The target is a RES domain-containing protein from Pseudomonadota.

Target sequence: MTPATVRLDHAAASRLIPAEYARPALADLADSEAERDALDDLVGATDERLLGHADLLPGIDARELVYGVPYARLVNDAFTHARPGGARFNSGERGAWYAAFGLETAVAEVIWHHTRWLAEIDRFHDVSHRDEWVADFSGDWPDIRGDDRFAACLAADPADGYPAGQALAARLLGAGEPGLVYPSVRGAGDCLVCFRPPLVELPRPGRRLLLTWDGDPVPTVAEA

Starting minibinder sequence: SKERIKKIVKVLKRRYELFVNFFKNMVKFLEENKDKYPKEEREKIIDRVEKGLNYYEDNLKALLENYLEESEEAEELYEKVKRLRRER

Here is the predicted structure of the unmutated complex.
Amino acid sequence: MTPATVRLDHAAASRLIPAEYARPALADLADSEAERDALDDLVGATDERLLGHADLLPGIDARELVYGVPYARLVNDAFTHARPGGARFNSGERGAWYAAFGLETAVAEVIWHHTRWLAEIDRFHDVSHRDEWVADFSGDWPDIRGDDRFAACLAADPADGYPAGQALAARLLGAGEPGLVYPSVRGAGDCLVCFRPPLVELPRPGRRLLLTWDGDPVPTVAEA
Amino acid sequence: SKERIKKIVKVLKRRYELFVNFFKNMVKFLEENKDKYPKEEREKIIDRVEKGLNYYEDNLKALLENYLEESEEAEELYEKVKRLRRER
Repeated sequence: MTPATVRLDHAAASRLIPAEYARPALADLADSEAERDALDDLVGATDERLLGHADLLPGIDARELVYGVPYARLVNDAFTHARPGGARFNSGERGAWYAAFGLETAVAEVIWHHTRWLAEIDRFHDVSHRDEWVADFSGDWPDIRGDDRFAACLAADPADGYPAGQALAARLLGAGEPGLVYPSVRGAGDCLVCFRPPLVELPRPGRRLLLTWDGDPVPTVAEA
Repeated sequence: SKERIKKIVKVLKRRYELFVNFFKNMVKFLEENKDKYPKEEREKIIDRVEKGLNYYEDNLKALLENYLEESEEAEELYEKVKRLRRER
């Protein structure tokens, strides 16, 4: 059972990352904005863990990662960290880059996941700083939008959808595919998952957001 | 201050040395495993990582130029980057 294909041509997609993860460590040593930008570029282009033979997940090889390009560490972090049970389209052995074709869709995805975590600790009081990172994607991508054959992969409950999604992702990854285009389960728009670090092109900062939960499971969203 | 610059240079030197060693070890690994990796695949990997190292070196040199009058450590690293780039 093979998905249809969609051609992407430098298609921009947004990923929201906690602000503290996106910021390189030397910012407080800079004497000017120009120096800070230069230090951020150099520190962000490398990762001591990966260059110094740090442990990687068993399903990803250091030779697959990106090095010496702007924000390489940010890109590599997505592929070298995974939850033990994985996510919709990756196992716990290999991470992936998840992004949405629109900031509003990316926000809906983040709200759902963070609110679920707050519900698990029974506390809907939190402030979350999230930075938008935009990257471009090209090539011929598997596409399951509007394809009822893959509806199981898109089940709202992770317990139902993740096993099917991970099975599809494993098959596509083994076949050499770049990733997958799919409809957002949490919002109205569309998403992609990228399986391969070099395909995350020109990662760059976008908007900065503040999500505030004040006792209500529905947060307020403001640009910071 | 000179202490601030010394801290910066120390971090950048360590990262650069790790990157250079990583590149050397990766090239050696691919050479020793030619029977497992097609020539085109080995060349693509080497090219991608080398372009990244070149980018890093260009930007590192540009930053260090601002520190050369204030830091012997910056000058040493700057000259090391130039030498290792030429040798490659």

None of these binders was made or tested, so every structure and binding effect described here is a prediction.

## Mutant 1: L12Y

The first swap, L12Y in the binder's first helix, has a strongly negative predicted effect. L12 rests against the target's L42, whereas with tyrosine the binder has no reliable modelled placement. A large ring with a polar tip probably fits this hydrophobic spot poorly. The starting design remains the template, the best design so far.

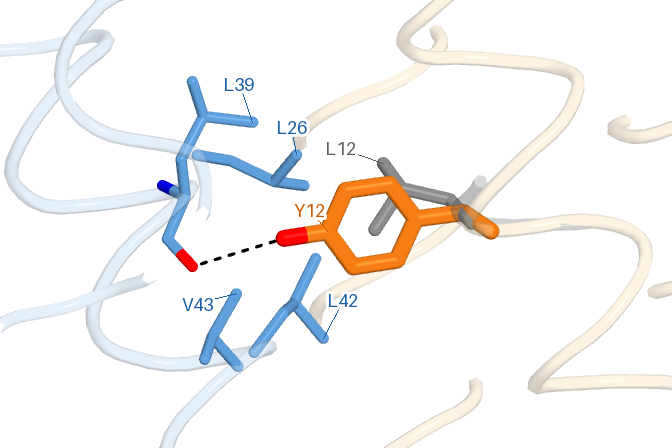
L12Y beside target L26, L39, L42 and V43, with the old side chain gray, the new one orange and target residues blue. In every panel, a dashed line is a polar contact in that particular model; the text goes by what most predictions agree on, which may be fewer bonds.

## Mutant 2: L30D

For L30D, also in the first helix, the predicted effect is positive. The leucine only grazes target R63, and the aspartate has no stable partner, although binder F22 now meets target H53. A negative charge near an arginine may help, but the contacts do not establish why. This mutant becomes the template.

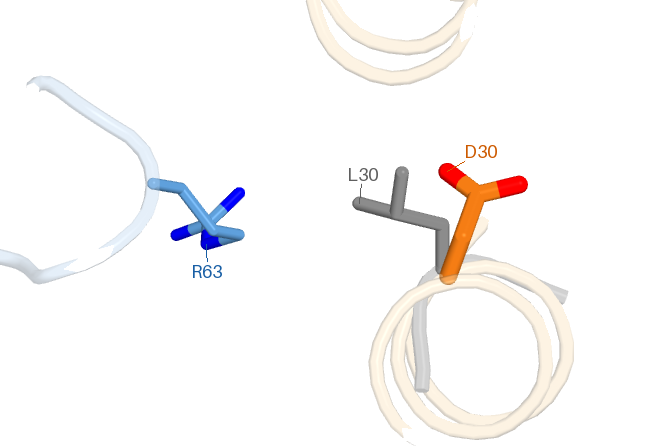
L30D with target R63.

## Mutant 3: R4D

R4D, near the start of the first helix, is predicted to have a large negative effect. R4 forms salt bridges with target D31 and E35, hydrogen-bonds to the backbone of L29, and lies against L29 and D31. Aspartate keeps only the L29 packing and puts a negative charge near D31, so attraction likely turns into repulsion.

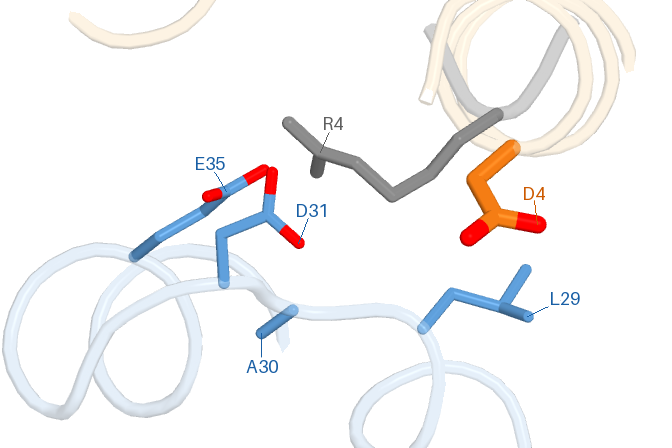
R4D with target L29, A30, D31 and E35.

## Mutant 4: K34P + Y56F

Together, K34P + Y56F have a positive predicted effect. Binder position 34, in a loop, has no lasting target contact with either residue. In the second helix, F56 sits against target L42 and T46 just as the tyrosine does. Elsewhere, binder D30 gains a salt bridge to target R63 and binder Y37 packs against that arginine, while binder L18 and F22 lose touch with target E48 and H53, respectively.

Proline may stiffen the loop, but this mutant alone cannot separate the swaps. Both enter the template.

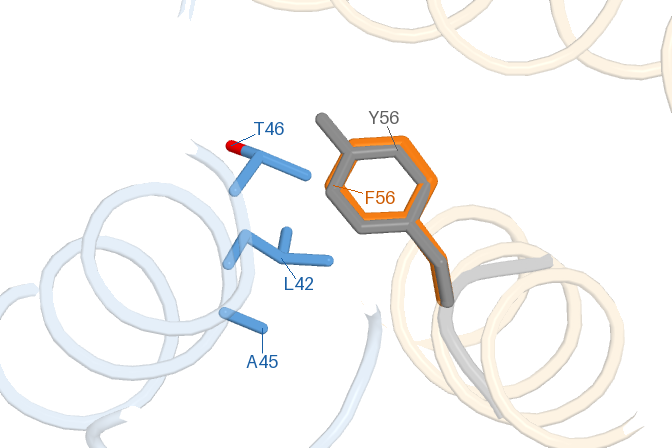
Y56F with target L42, A45 and T46.

## Mutant 5: R48L + A62P

The predicted effect of R48L + A62P, both in the second helix, is strongly negative. In the template, R48 hydrogen-bonds to the backbone of target R63 and L65 and leans on P198, while binder A62 has no regular contact. The mutant cannot be placed on the target with confidence. Leucine's side chain cannot form those bonds, and proline tends to break helices, so either swap could be responsible.

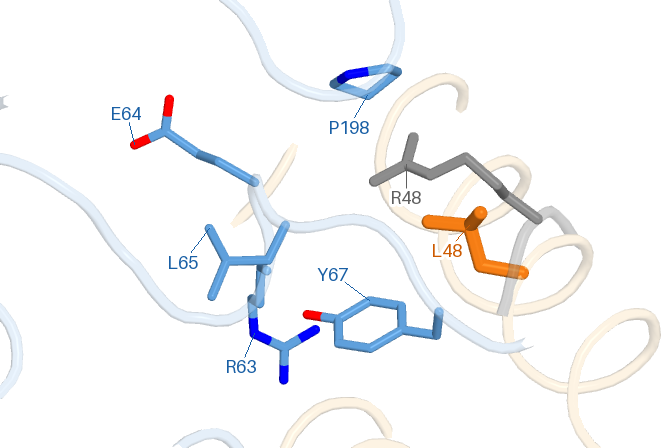
R48L with target R63, E64, L65, Y67 and P198.

## Mutant 6: F22L + F56Y

With F22L + F56Y, the predicted effect is neutral. F22, in the first helix, touches target L51, A62 and Y67. The smaller leucine touches H53 and Y67, and binder M26 also reaches target Y67, perhaps making up for the missing ring. Y56 keeps the packing against target L42 and T46. The template is unchanged.

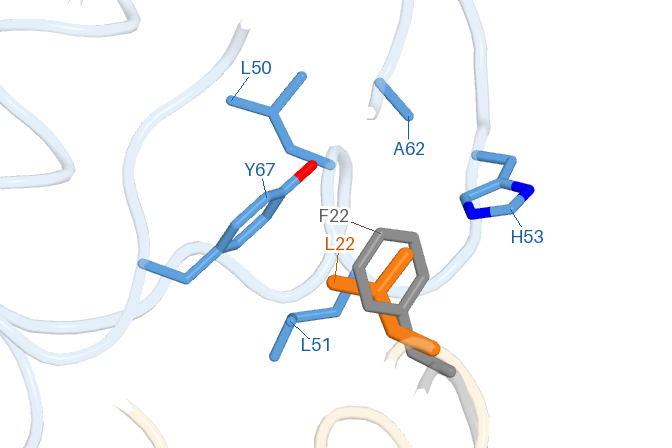
F22L with target L50, L51, H53, A62 and Y67.

## Mutant 7: F56Y

Taken alone, F56Y is also neutral in the prediction. Both rings lie against target L42 and T46, and binder L18 regains target E48. Since the hydroxyl seems to matter little, the gain in mutant 4 probably comes from K34P, and F22L appears to be tolerated. The template keeps F56.

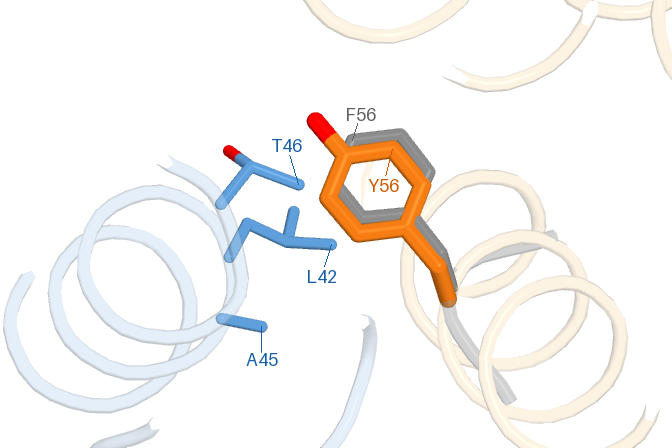
F56Y with target L42, A45 and T46.

## Mutant 8: D30K + L63E

D30K + L63E gives a negative predicted effect. Lysine at binder position 30 forfeits the salt bridge to target R63. In the second helix, binder L63 touches target L42; glutamate touches both L39 and L42 but brings its charge close to target E35. Each swap looks electrostatically unfavorable, and their shares of the loss cannot be told apart.

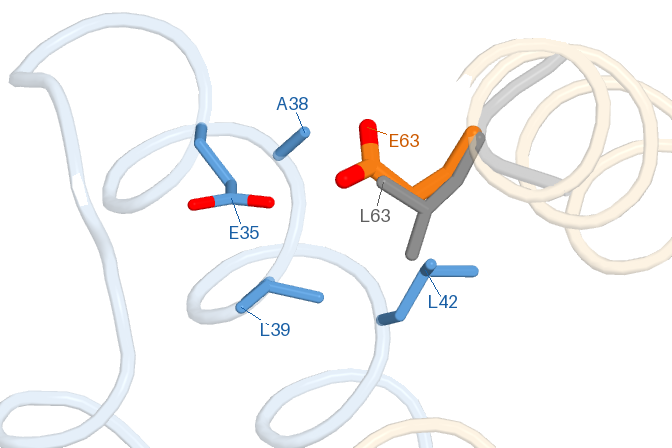
L63E with target E35, A38, L39 and L42.

## Mutant 9: L63R

For L63R, the predicted effect is neutral. Where the leucine meets target L42, the arginine stretches along E35, A38, L39 and L42 and forms a salt bridge with E35. Binder Y55 meanwhile loses target G68. Positive charge seems acceptable here, yet the extra contacts bring no net gain, and leucine stays.

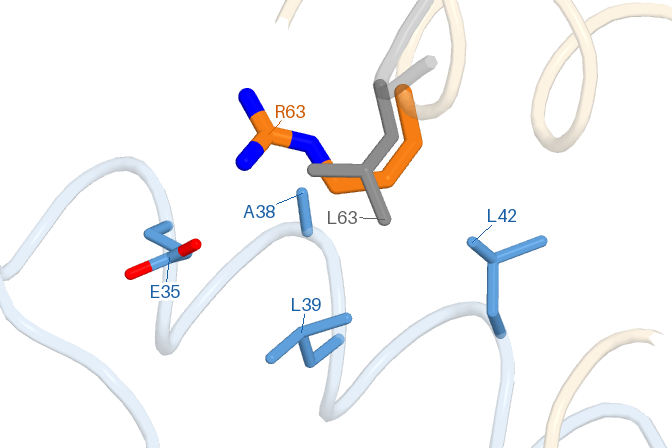
L63R with target E35, A38, L39 and L42.

## Mutant 10: G52N

G52N, in the second helix, comes out negative in the prediction. The glycine only brushes target Y67 and G68. Asparagine hydrogen-bonds to the Y67 backbone and presses against Y67, G68 and V69, while binder Y55 loses target G68. Despite the added contacts, a side chain here may disturb the helix's close approach to this target loop.

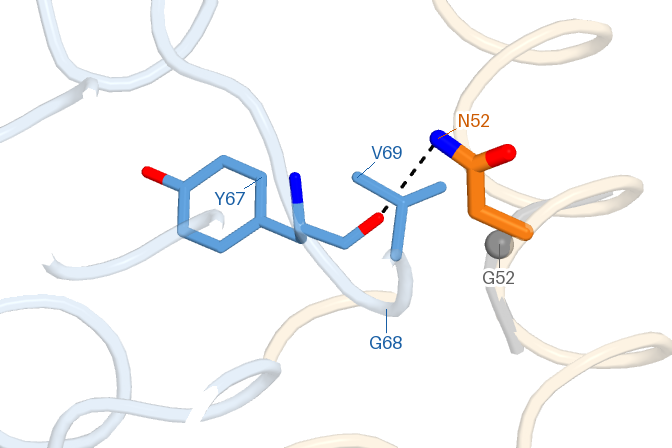
G52N with target Y67, G68 and V69.

## Mutant 11: G52S

The predicted effect of G52S is strongly negative. Serine also turns glycine's light touch into a hydrogen bond to the backbone of target Y67 and packing against Y67 and G68, and binder R48 loses target P198. Serine is smaller than asparagine yet fares worse, so bulk alone is not the explanation. The site may simply favor having no side chain.

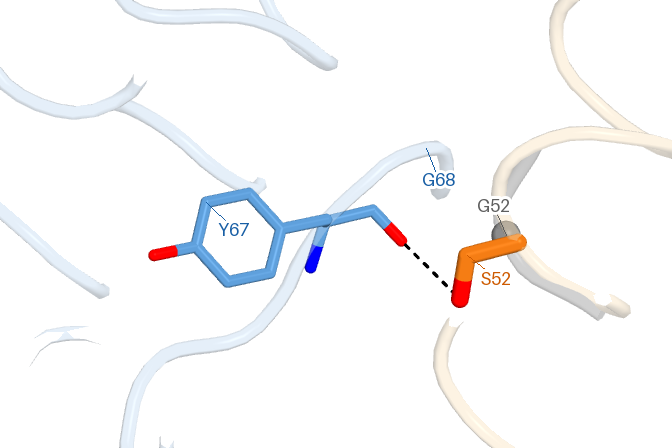
G52S with target Y67 and G68.

## Mutant 12: R48G

R48G has a negative predicted effect. Glycine holds no persistent contact, giving up the arginine's bonds to the backbone of target R63 and L65 and its packing on P198. With no second swap involved, this suggests that R48 helps anchor the binder, though glycine may also loosen the helix.

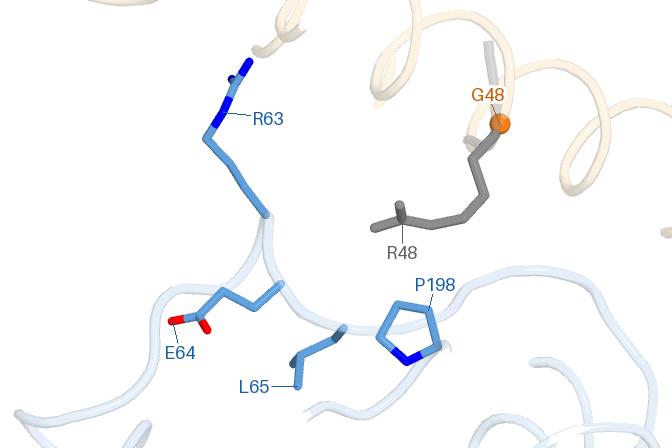
R48G with target R63, E64, L65 and P198.

## Mutant 13: R42F + F56Y

Combining R42F + F56Y produces a large negative predicted effect. R42, in the second helix, scarcely reaches target R63, and phenylalanine finds no stable partner. Y56 still meets target L42 and T46. Binder Y37 gains a hydrogen bond to target R63, but binder D30 loses its salt bridge there and binder R15 loses its bond to the backbone of target V43.

Because F56Y alone is neutral, R42F is the likely cause, perhaps by shifting how the binder's helices sit.

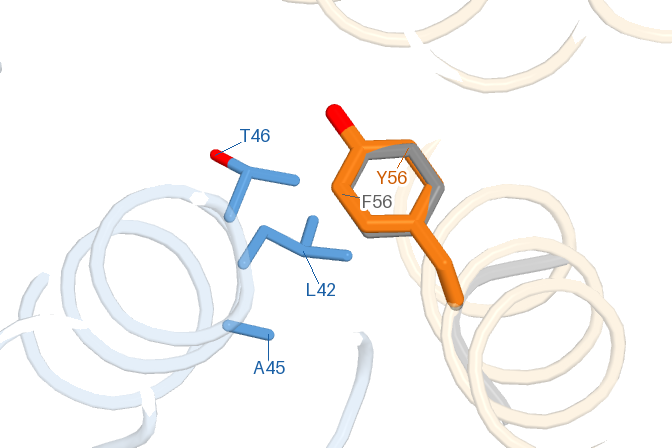
F56Y with target L42, A45 and T46.

## Mutant 14: I45V

The prediction for I45V, in the second helix, shows essentially no effect. Valine settles against target R63, which isoleucine only skims, while binder Y55 loses target V69. Either branched hydrophobic side chain seems to serve, and the template retains isoleucine.

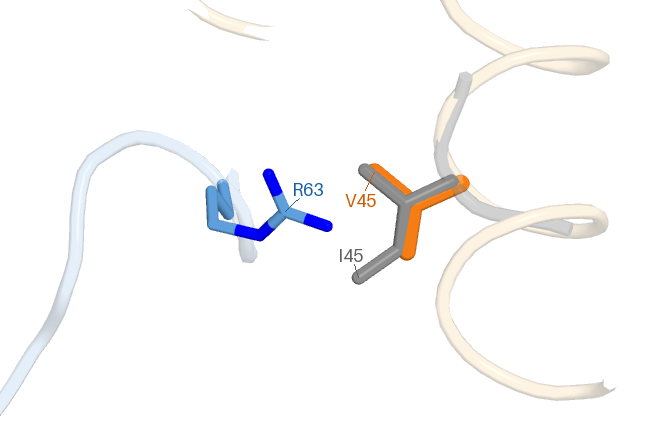
I45V with target R63.

## Mutant 15: R4L

For R4L, the predicted effect is strongly negative. Leucine still touches target L29 but loses the bond to its backbone and the salt bridges with D31 and E35. New packing by binder L12, L18 and F22 does not compensate. An uncharged residue suffers as aspartate does, so the loss of arginine's polar interactions probably matters even without repulsion.

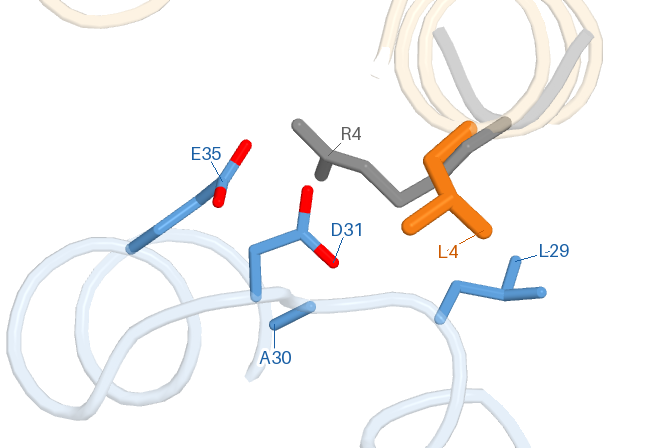
R4L with target L29, A30, D31 and E35.

## Mutant 16: R48K

R48K carries a large negative predicted effect. Lysine keeps the hydrogen bond to the backbone of target L65 but loses the one to R63, along with the P198 contact. Positive charge is apparently not enough: arginine's broad, forked tip can bridge backbone groups that lysine's amine does not span here.

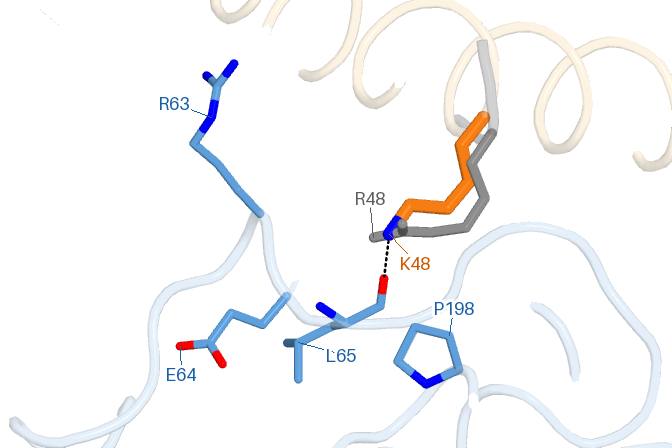
R48K with target R63, E64, L65 and P198.

## Mutant 17: R48H

With R48H, the predicted effect is negative. Histidine comes only faintly into contact with target L65, V66 and Y67, and is probably too short to make arginine's backbone bonds or reach P198. The contacts do not explain why histidine and glycine cost less than lysine.

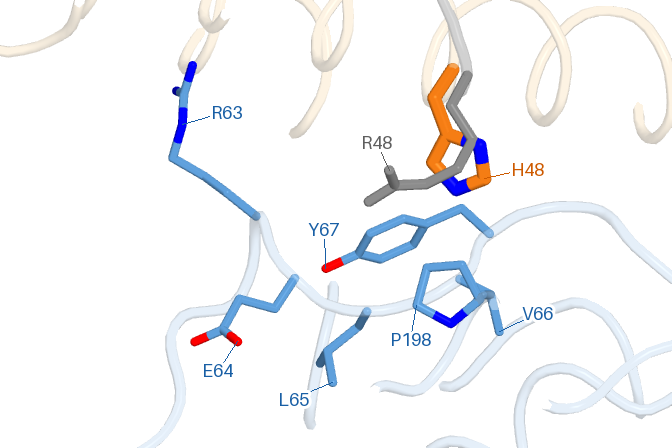
R48H with target R63, E64, L65, V66, Y67 and P198.

## Mutant 18: F56W

F56W yields a positive predicted effect. Tryptophan keeps phenylalanine's packing against target L42 and T46, extends to G68 and hydrogen-bonds to the L42 backbone. Binder Y55 gives up target G68, while binder L18 and F22 regain target E48 and H53. The larger ring and its NH donor plausibly offer a fit that phenylalanine and tyrosine cannot. This mutant becomes the template.

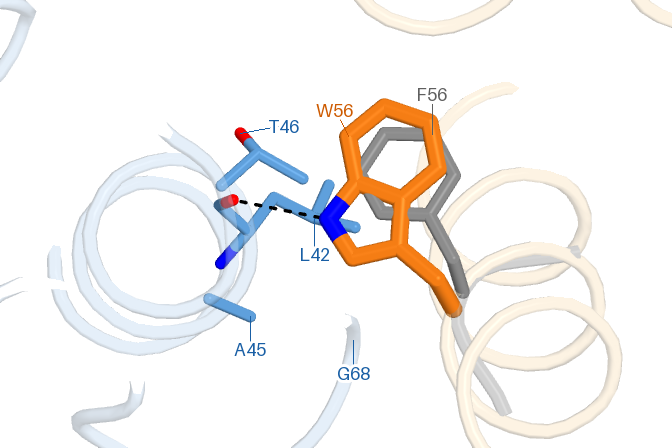
F56W with target L42, A45, T46 and G68.

## What the predictions favor

The best design overall is mutant 18, which differs from the start by L30D + K34P + Y56W. Its predicted binding is far better than the starting design's, and its interface is modelled with confidence.

Final sequence: SKERIKKIVKVLKRRYELFVNFFKNMVKFDEENPDKYPKEEREKIIDRVEKGLNYWEDNLKALLENYLEESEEAEELYEKVKRLRRER

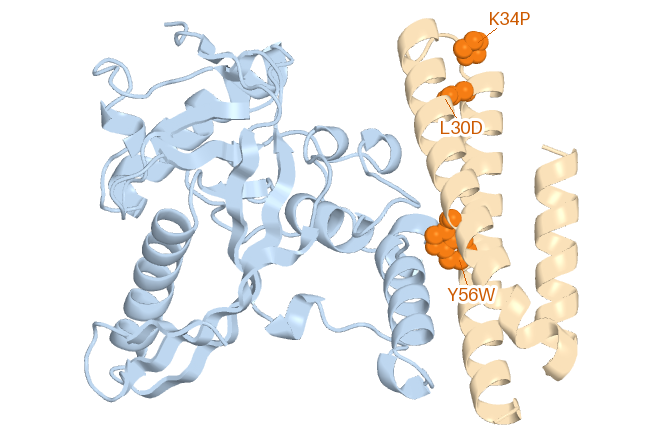
The final complex, with the target pale blue, the binder pale orange and side chains that differ from the start as orange spheres.

The predictions favor arginine at binder position 4, facing target D31 and E35, and at position 48, bonding to the backbone of target R63 and L65. Around target L42, they favor leucine over tyrosine at position 12 and tryptophan at 56. They also favor glycine at 52, beside target Y67 and G68, aspartate at 30, near target R63, and probably proline at loop position 34.

Binder I8, V11, L18 and F19 supply further hydrophobic packing, and R14 and R15 add polar contacts, though none of these is varied. Leucine at 22, valine at 45 and arginine at 63 appear tolerated without benefit.

The predictions argue against replacing R4 or R48, adding a side chain at 52, or putting phenylalanine at 42. Like charges facing target D31, E35 or R63 and a proline within the second helix also look risky, although those swaps come with other changes or lost contacts that could explain the cost.